Student: Which surface of the target does this nanobody cover?

Tutor: A patch of loops, strands and helices on 5-formyltetrahydrofolate cyclo-ligase from flowering plants, where hydrophobic side chains mix with charged ones and a glycine-rich loop. All the structures and changes in binding here are computed, not measured.

Student: The target sequence is: MMNNTNQEQQQQNQLQDAHLEDDEIQRLVLEAPWFRSCQRLCAYISCSVLREVDTAKVLAESLANPAEDGNLQMRKKLYVPRVEDKNRNMRMLNISRLDDLIANSMDILEPAPVDGDGNEREDVMQANDPVDLFILPGLAFDRSGRRLGRGGGYYDNLLTNYKALAEARNWKQPLLVALSYSVQIVDEESISVTPSDVPVDALVSPSGVIPISSVALERMTV

The starting nanobody is: EVQLVESGGGLVQPGGSLTLSCAASGSTSGIDVMAWYRQAPGKKRELVAGINILGLTSYMDSVKGRFTISRDNAKNSVYLQMNSLRAEDTAVYYCAADTADGPIFFDYWGQGTLVTVSS

Structure prediction before any mutation:
Amino acid sequence: MMNNTNQEQQQQNQLQDAHLEDDEIQRLVLEAPWFRSCQRLCAYISCSVLREVDTAKVLAESLANPAEDGNLQMRKKLYVPRVEDKNRNMRMLNISRLDDLIANSMDILEPAPVDGDGNEREDVMQANDPVDLFILPGLAFDRSGRRLGRGGGYYDNLLTNYKALAEARNWKQPLLVALSYSVQIVDEESISVTPSDVPVDALVSPSGVIPISSVALERMTV
Amino acid sequence: EVQLVESGGGLVQPGGSLTLSCAASGSTSGIDVMAWYRQAPGKKRELVAGINILGLTSYMDSVKGRFTISRDNAKNSVYLQMNSLRAEDTAVYYCAADTADGPIFFDYWGQGTLVTVSS
Repeated sequence: MMNNTNQEQQQQNQLQDAHLEDDEIQRLVLEAPWFRSCQRLCAYISCSVLREVDTAKVLAESLANPAEDGNLQMRKKLYVPRVEDKNRNMRMLNISRLDDLIANSMDILEPAPVDGDGNEREDVMQANDPVDLFILPGLAFDRSGRRLGRGGGYYDNLLTNYKALAEARNWKQPLLVALSYSVQIVDEESISVTPSDVPVDALVSPSGVIPISSVALERMTV
Repeated sequence: EVQLVESGGGLVQPGGSLTLSCAASGSTSGIDVMAWYRQAPGKKRELVAGINILGLTSYMDSVKGRFTISRDNAKNSVYLQMNSLRAEDTAVYYCAADTADGPIFFDYWGQGTLVTVSS
């Protein structure tokens, strides 16, 4: 009891403190040139029971009218996940309003496959233009870009398929950016990899943007 | 494969208490979120409470302050302490489990345990 209770209480306290970091992490994303300039992105819908950074502000800003206050930036296209089955298949579907998110039979927010006008939502895998940016969650990350996973997960499957699509289309690969609480950044010896794991290009933590891959170093350090 | 077995349901008077248990067995190493759902006759299934492997919890509004979810990782078990029970808490309660790495998708479900709150 004492050993398990102390360890569990310490971990729970660290997670509760980590949620204080949500606003700073989102601010760093929203102010970043690589977010502001992106035209097409995939991002997750944060869930309070999961060990993941809140994305409510990132989603709202991605959907905002770009012509505010005389700015002439194009409206971004935002794709968000819909889980299709337990075999790790998910689609990233375009939404244009936060109200497009509906609770599914498991009471989890996702886009309905058809919009209010009866049109099927665009799947990112069927889009005619490349994705610039993926905003990714995870349980833990290291500074070499490893993301804690169980192999063959939803995001590893999606990213493997998208990277193959982008290669086949001769498209620039997207920037893979993970949002991380401070407590989720661990020593490099702590995360095992499998052949199916897809590493991230960069981390955003409350201490700043941490470029990792050569792509991130090139695109993020202007 | 993960098997989930619920227990602890039964008949209880309003204002009473009940503890539900759910034990996971099989290939449990990938489980992150465990949750309790409930479904009353004629209503859609609803998420009551969830807890991740590090102990972070979430509750539906109507049970906050009355229900407590807890987890014993060594036993691969999750519990729901239900206090101050009301007639509207009557339902079949289901245990569900999700793996890490992605949006929540509950891959595994128990068969349910009936809770009846009646005078």

Numbering runs sequentially along each chain, with no antibody scheme. Does the binder's Phe105Ile mutant improve binding to the target?

Tutor: No, it is a predicted regression, so the start remains the running best. In CDR3, Phe105 lies against the target's Val83, Asp85, Lys86 and Met106. Isoleucine keeps Val83 and reaches Tyr154 as the pose shifts, but loses the others. The smaller side chain probably cannot span the surface that the ring covers.

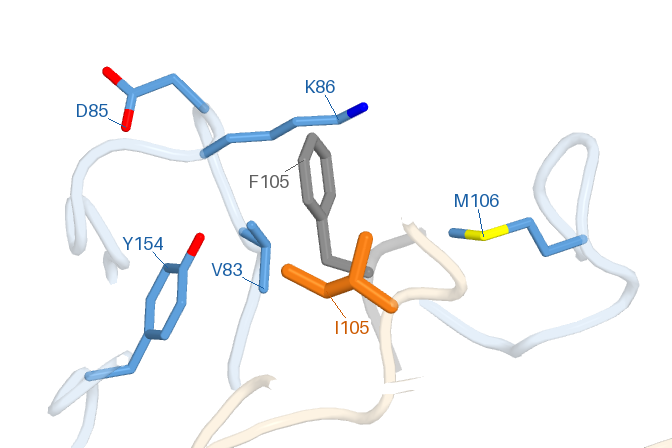
Phe105Ile, with the old side chain gray, the new one orange, and target residues Val83, Asp85, Lys86, Met106 and Tyr154 blue. These views use one predicted model apiece and draw its polar contacts as dashes; some don't hold up in repeat predictions, and the text doesn't count them.

Student: Tell me whether Ile51Leu binds better or worse than the running best.

Tutor: Far better in the prediction, and it is carried forward. This CDR2 isoleucine only grazes the target's Val49, and leucine makes no steady contact, so local contacts don't explain the gain. The pose shifts, however. The binder's Gly30 backbone hydrogen-bonds to target Arg150, its Asp32 forms a salt bridge with that arginine, and its Leu47 meets target Leu50, while its Pro103 leaves target Pro81. Any benefit may be indirect.

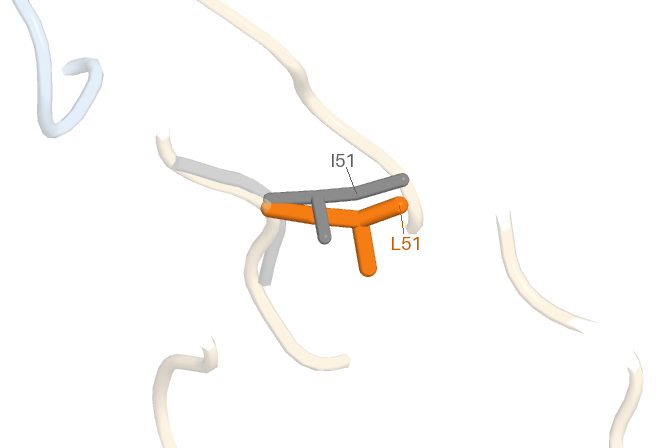
Ile51Leu, with the old binder laid onto the new pose and no target residue close enough to draw.

Student: Explain briefly how Val33Phe with Leu56Ile changes binding.

Tutor: The pair sharply erodes predicted binding and is dropped. In CDR1, phenylalanine presses against the target's Leu50 and Leu139, which valine only brushed. In CDR2, isoleucine keeps target Arg51 but loses Val183. A hydrogen bond from binder Arg45 to the target's Ser105 backbone also disappears. Either the added bulk or the lost hydrophobic contact could be responsible.

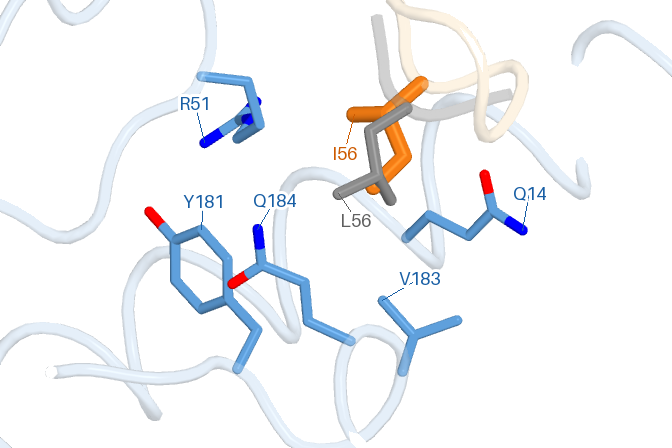
Leu56Ile, with target residues Gln14, Arg51, Tyr181, Val183 and Gln184.

Student: Is Asp32Leu with Tyr59His an improvement?

Tutor: Yes, a predicted improvement, and both changes are kept. At position 32 in CDR1, leucine stays against target Leu139 but gives up the salt bridge to Arg150. In CDR2, histidine loses tyrosine's hydrogen bond to target Gln11 and only skims Val49. Binder Val33 settles against Leu139, while backbone hydrogen bonds to target Arg150 and Arg88 go. Hydrophobic cover for Leu139 may outweigh those polar losses, though neither change is tested alone.

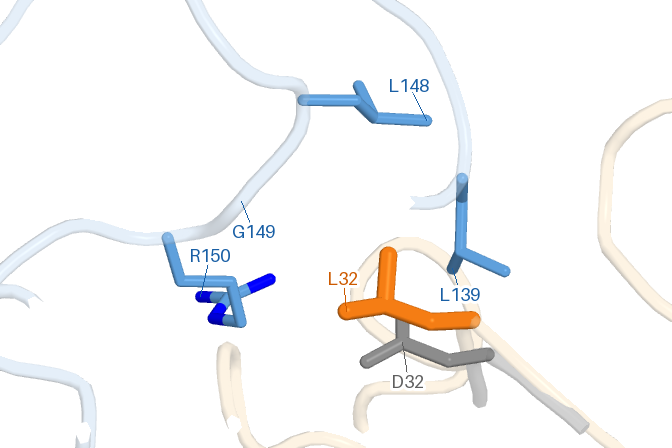
Asp32Leu, with target residues Leu139, Leu148, Gly149 and Arg150.

Student: Do Ser58Gly and Ile104Arg together leave binding better or worse?

Tutor: Better, as modelled, making this the running best. In CDR2, Ser58 hydrogen-bonds to the target's Ser48 backbone and touches Val49 and Arg51, whereas glycine hardly meets that loop. In CDR3, position 104 trades the target's Leu50, Glu52 and Ile108 for Lys86 and Tyr154. Arginine's long side chain can lie along an aromatic ring, and glycine may ease a close approach, but the credit cannot be divided.

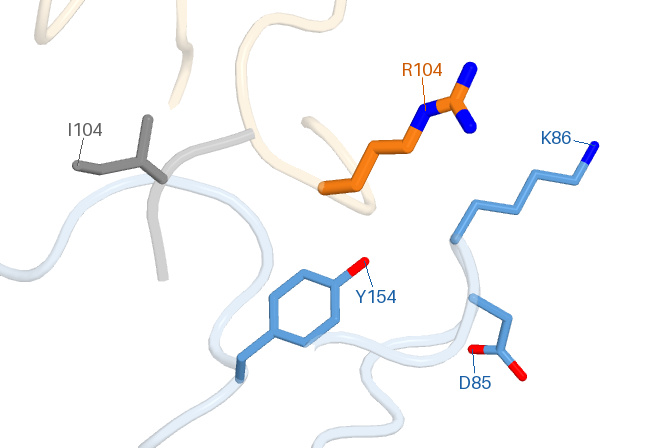
Ile104Arg, with the old binder laid onto the new pose, beside target residues Asp85, Lys86 and Tyr154.

Student: How does Pro103Ala change binding?

Tutor: It leaves predicted binding as is, so proline stays. Both residues hydrogen-bond to target Tyr154 through the CDR3 backbone, and alanine adds a contact with target Lys86. That bond apparently has no need of the proline ring.

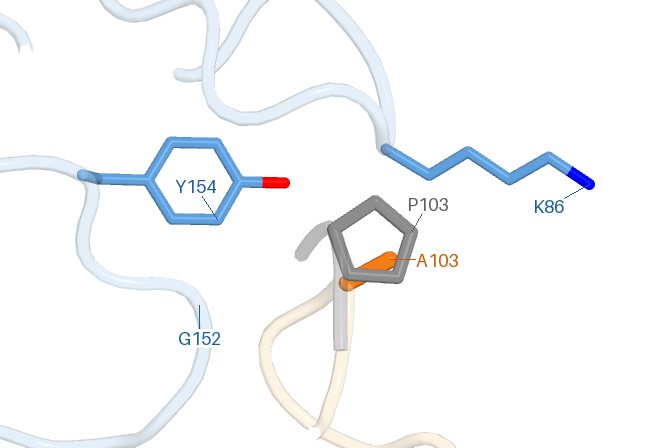
Pro103Ala, with target residues Lys86, Gly152 and Tyr154.

Student: Does the Leu56Asn mutant represent an improvement?

Tutor: No, a large computed regression, and leucine stays. Leu56 rests against the target's Arg51, Val183 and Gln184. Asparagine retains only Arg51, and the binder's Leu54 also loses Gln184. The two side chains are similar in size, so the polar amide is probably a poor match for the surface around Val183. The earlier mutant containing Leu56Ile loses Val183 too.

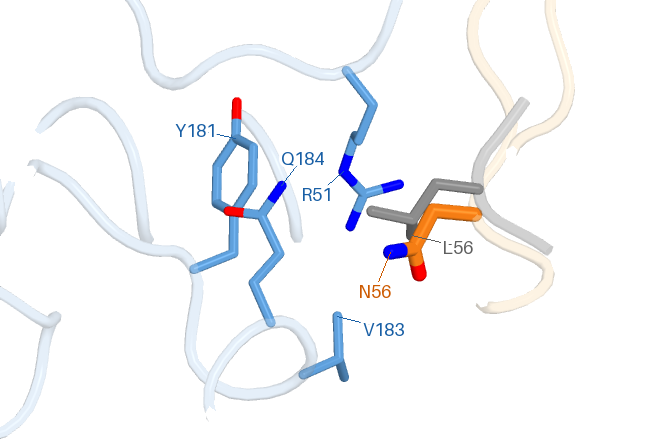
Leu56Asn, with target residues Arg51, Tyr181, Val183 and Gln184.

Student: Tell me whether Leu51Ile does better or worse than the running best.

Tutor: Neither; predicted binding looks about equal, and leucine is retained. Neither residue holds a lasting contact with the target. Since this reverses a change that mattered greatly before, the effect of position 51 seems to depend on the rest of the binder.

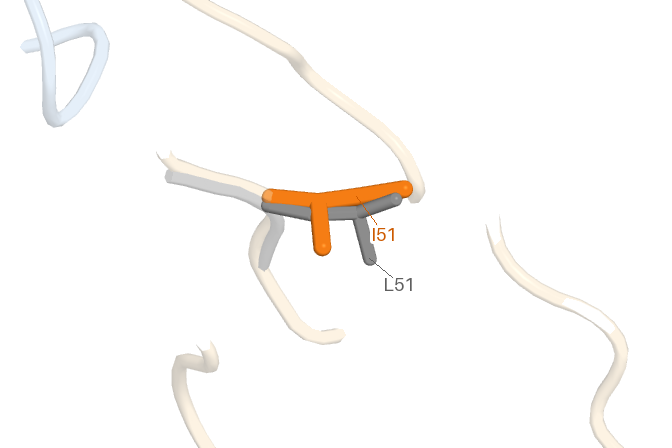
Leu51Ile, with no target residue near enough to be shown.

Student: What does Asn52Ser do to binding?

Tutor: Expected binding stays about the same, and the change is not kept. In CDR2, asparagine sits against target Leu139, which the shorter serine scarcely reaches. Meanwhile binder Leu54 picks up target Val186, perhaps offsetting that loss.

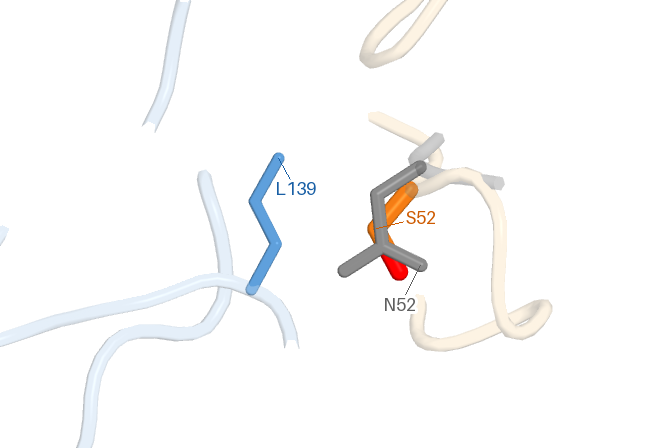
Asn52Ser, with target residue Leu139.

Student: Does Thr99Arg with Pro103Arg improve binding?

Tutor: No; it is predicted to be neither better nor worse, so the running best stands. Thr99 in CDR3 grazes target Gly151, and its replacement only brushes Arg150 and Gly151. Arg103 keeps the backbone bond to target Tyr154 and adds a hydrogen bond to Asn87, while binder Leu32 reaches target Arg150. New polar bonds may bring little because they replace bonds to water.

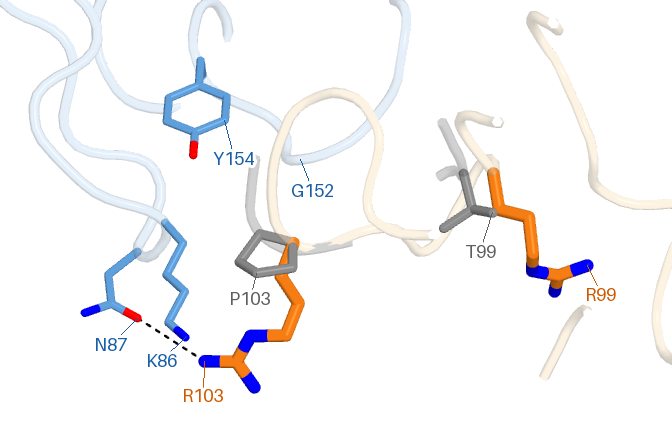
Pro103Arg and Thr99Arg, with target residues Lys86, Asn87, Gly152 and Tyr154.

Student: Is binding better or worse with Pro103Gln?

Tutor: Neither; the two look about equal in the model, and proline remains. The backbone bond to target Tyr154 persists. Binder Leu32 gains target Arg150 and binder Phe105 gains Tyr154, without evident benefit. Again, the main chain seems to be what counts at position 103.

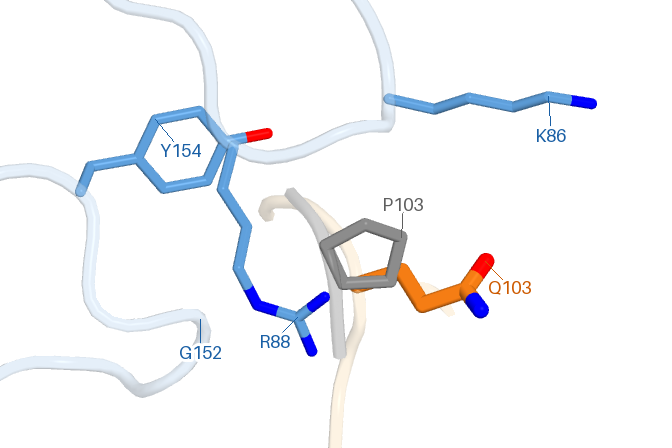
Pro103Gln, with target residues Lys86, Arg88, Gly152 and Tyr154.

Student: Explain how Asn52Ile with Pro103Phe affects binding.

Tutor: The pair leaves computed binding about where it is, and neither is adopted. Isoleucine touches target Leu139, as asparagine does. Phenylalanine exchanges the backbone bond for packing against target Val83 and Tyr154. The binder's Ile53 also meets Leu139, and its Leu54 meets target Val183 and Val186. The extra hydrophobic contact may merely compensate for the lost bond.

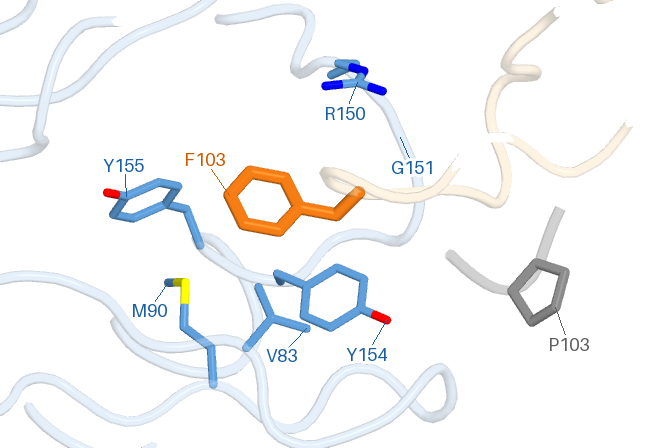
Pro103Phe, with the old binder laid onto the new pose, among target residues including Val83, Met90, Tyr154 and Tyr155.

Student: Is the mutant with Asn52Trp and Leu54Ile an improvement?

Tutor: No, a steep predicted regression, so it is set aside. Tryptophan keeps target Leu139, spreads over Leu50, Arg51, Glu52, Gly138 and Gln184, and hydrogen-bonds to the Leu50 backbone. Nearby in CDR2, Ile54 touches target Gln184 just as leucine does. These contacts don't explain the loss. The bulky ring might crowd the site, or isoleucine's branching might strain the loop.

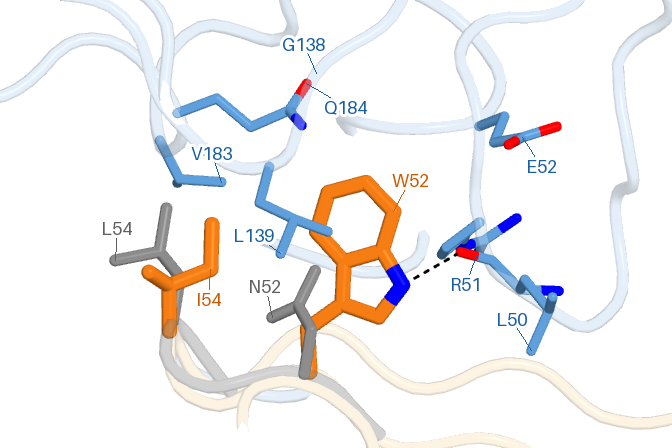
Asn52Trp and Leu54Ile, with target residues including Leu50, Arg51, Glu52, Leu139 and Gln184.

Student: Tell me whether Thr57Glu with Gly58Tyr leaves binding better or worse.

Tutor: Far worse by prediction, and the running best is unchanged. Beforehand, these CDR2 residues lightly touch the target, Thr57 at Arg51 and Gly58 at Ser48 and Val49. The mutant cannot be placed reliably, so its contacts are unknown. There may be too little room for tyrosine, but glutamate could also be at fault.

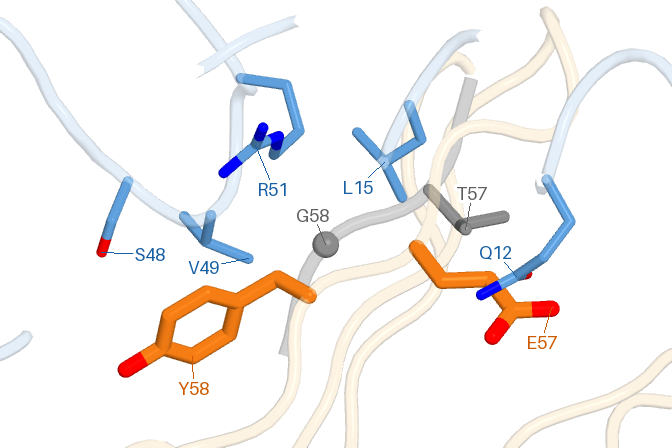
Thr57Glu and Gly58Tyr, with target residues Gln12, Leu15, Ser48, Val49 and Arg51.

Student: Which design ranks best overall?

Tutor: The one carrying Asp32Leu, Ile51Leu, Ser58Gly, Tyr59His and Ile104Arg. It is predicted to bind far better than the start, with a confidently modelled interface. Its sequence is: EVQLVESGGGLVQPGGSLTLSCAASGSTSGILVMAWYRQAPGKKRELVAGLNILGLTGHMDSVKGRFTISRDNAKNSVYLQMNSLRAEDTAVYYCAADTADGPRFFDYWGQGTLVTVSS

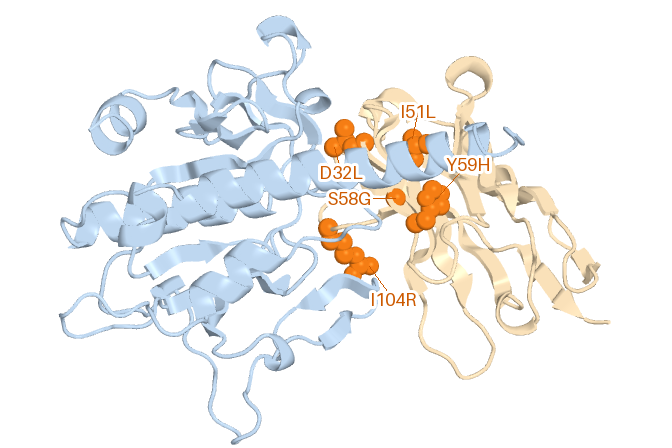
The whole final complex, with the target pale blue, the binder pale orange and the side chains that differ from the start as orange spheres.

Student: What does this target want from a binder?

Tutor: The predictions favor hydrophobic side chains that fit its nonpolar patches. The clearest case is binder Leu56 against target Arg51, Val183 and Gln184, with binder Leu54 alongside. The binder's Leu32 and Val33 cover target Leu139. Its aromatic Tyr37, Phe106 and Trp109 surround target Met106, and its Leu47 meets target Val49 and Leu50, though those four positions are untested.

In CDR3, the favored design has backbone hydrogen bonds from Gly102 and Pro103 to target Gly152 and Tyr154, with Arg104 against target Lys86 and Tyr154. Phe105, which does better than isoleucine in the starting design, ends up against target Arg150. Binder position 103 accepts varied side chains, and position 52 accepts small or medium ones.

The predictions argue against polar asparagine at 56, and against the pairs that put large aromatics at 33, 52 or 58, although each of those includes a second change that may share the blame.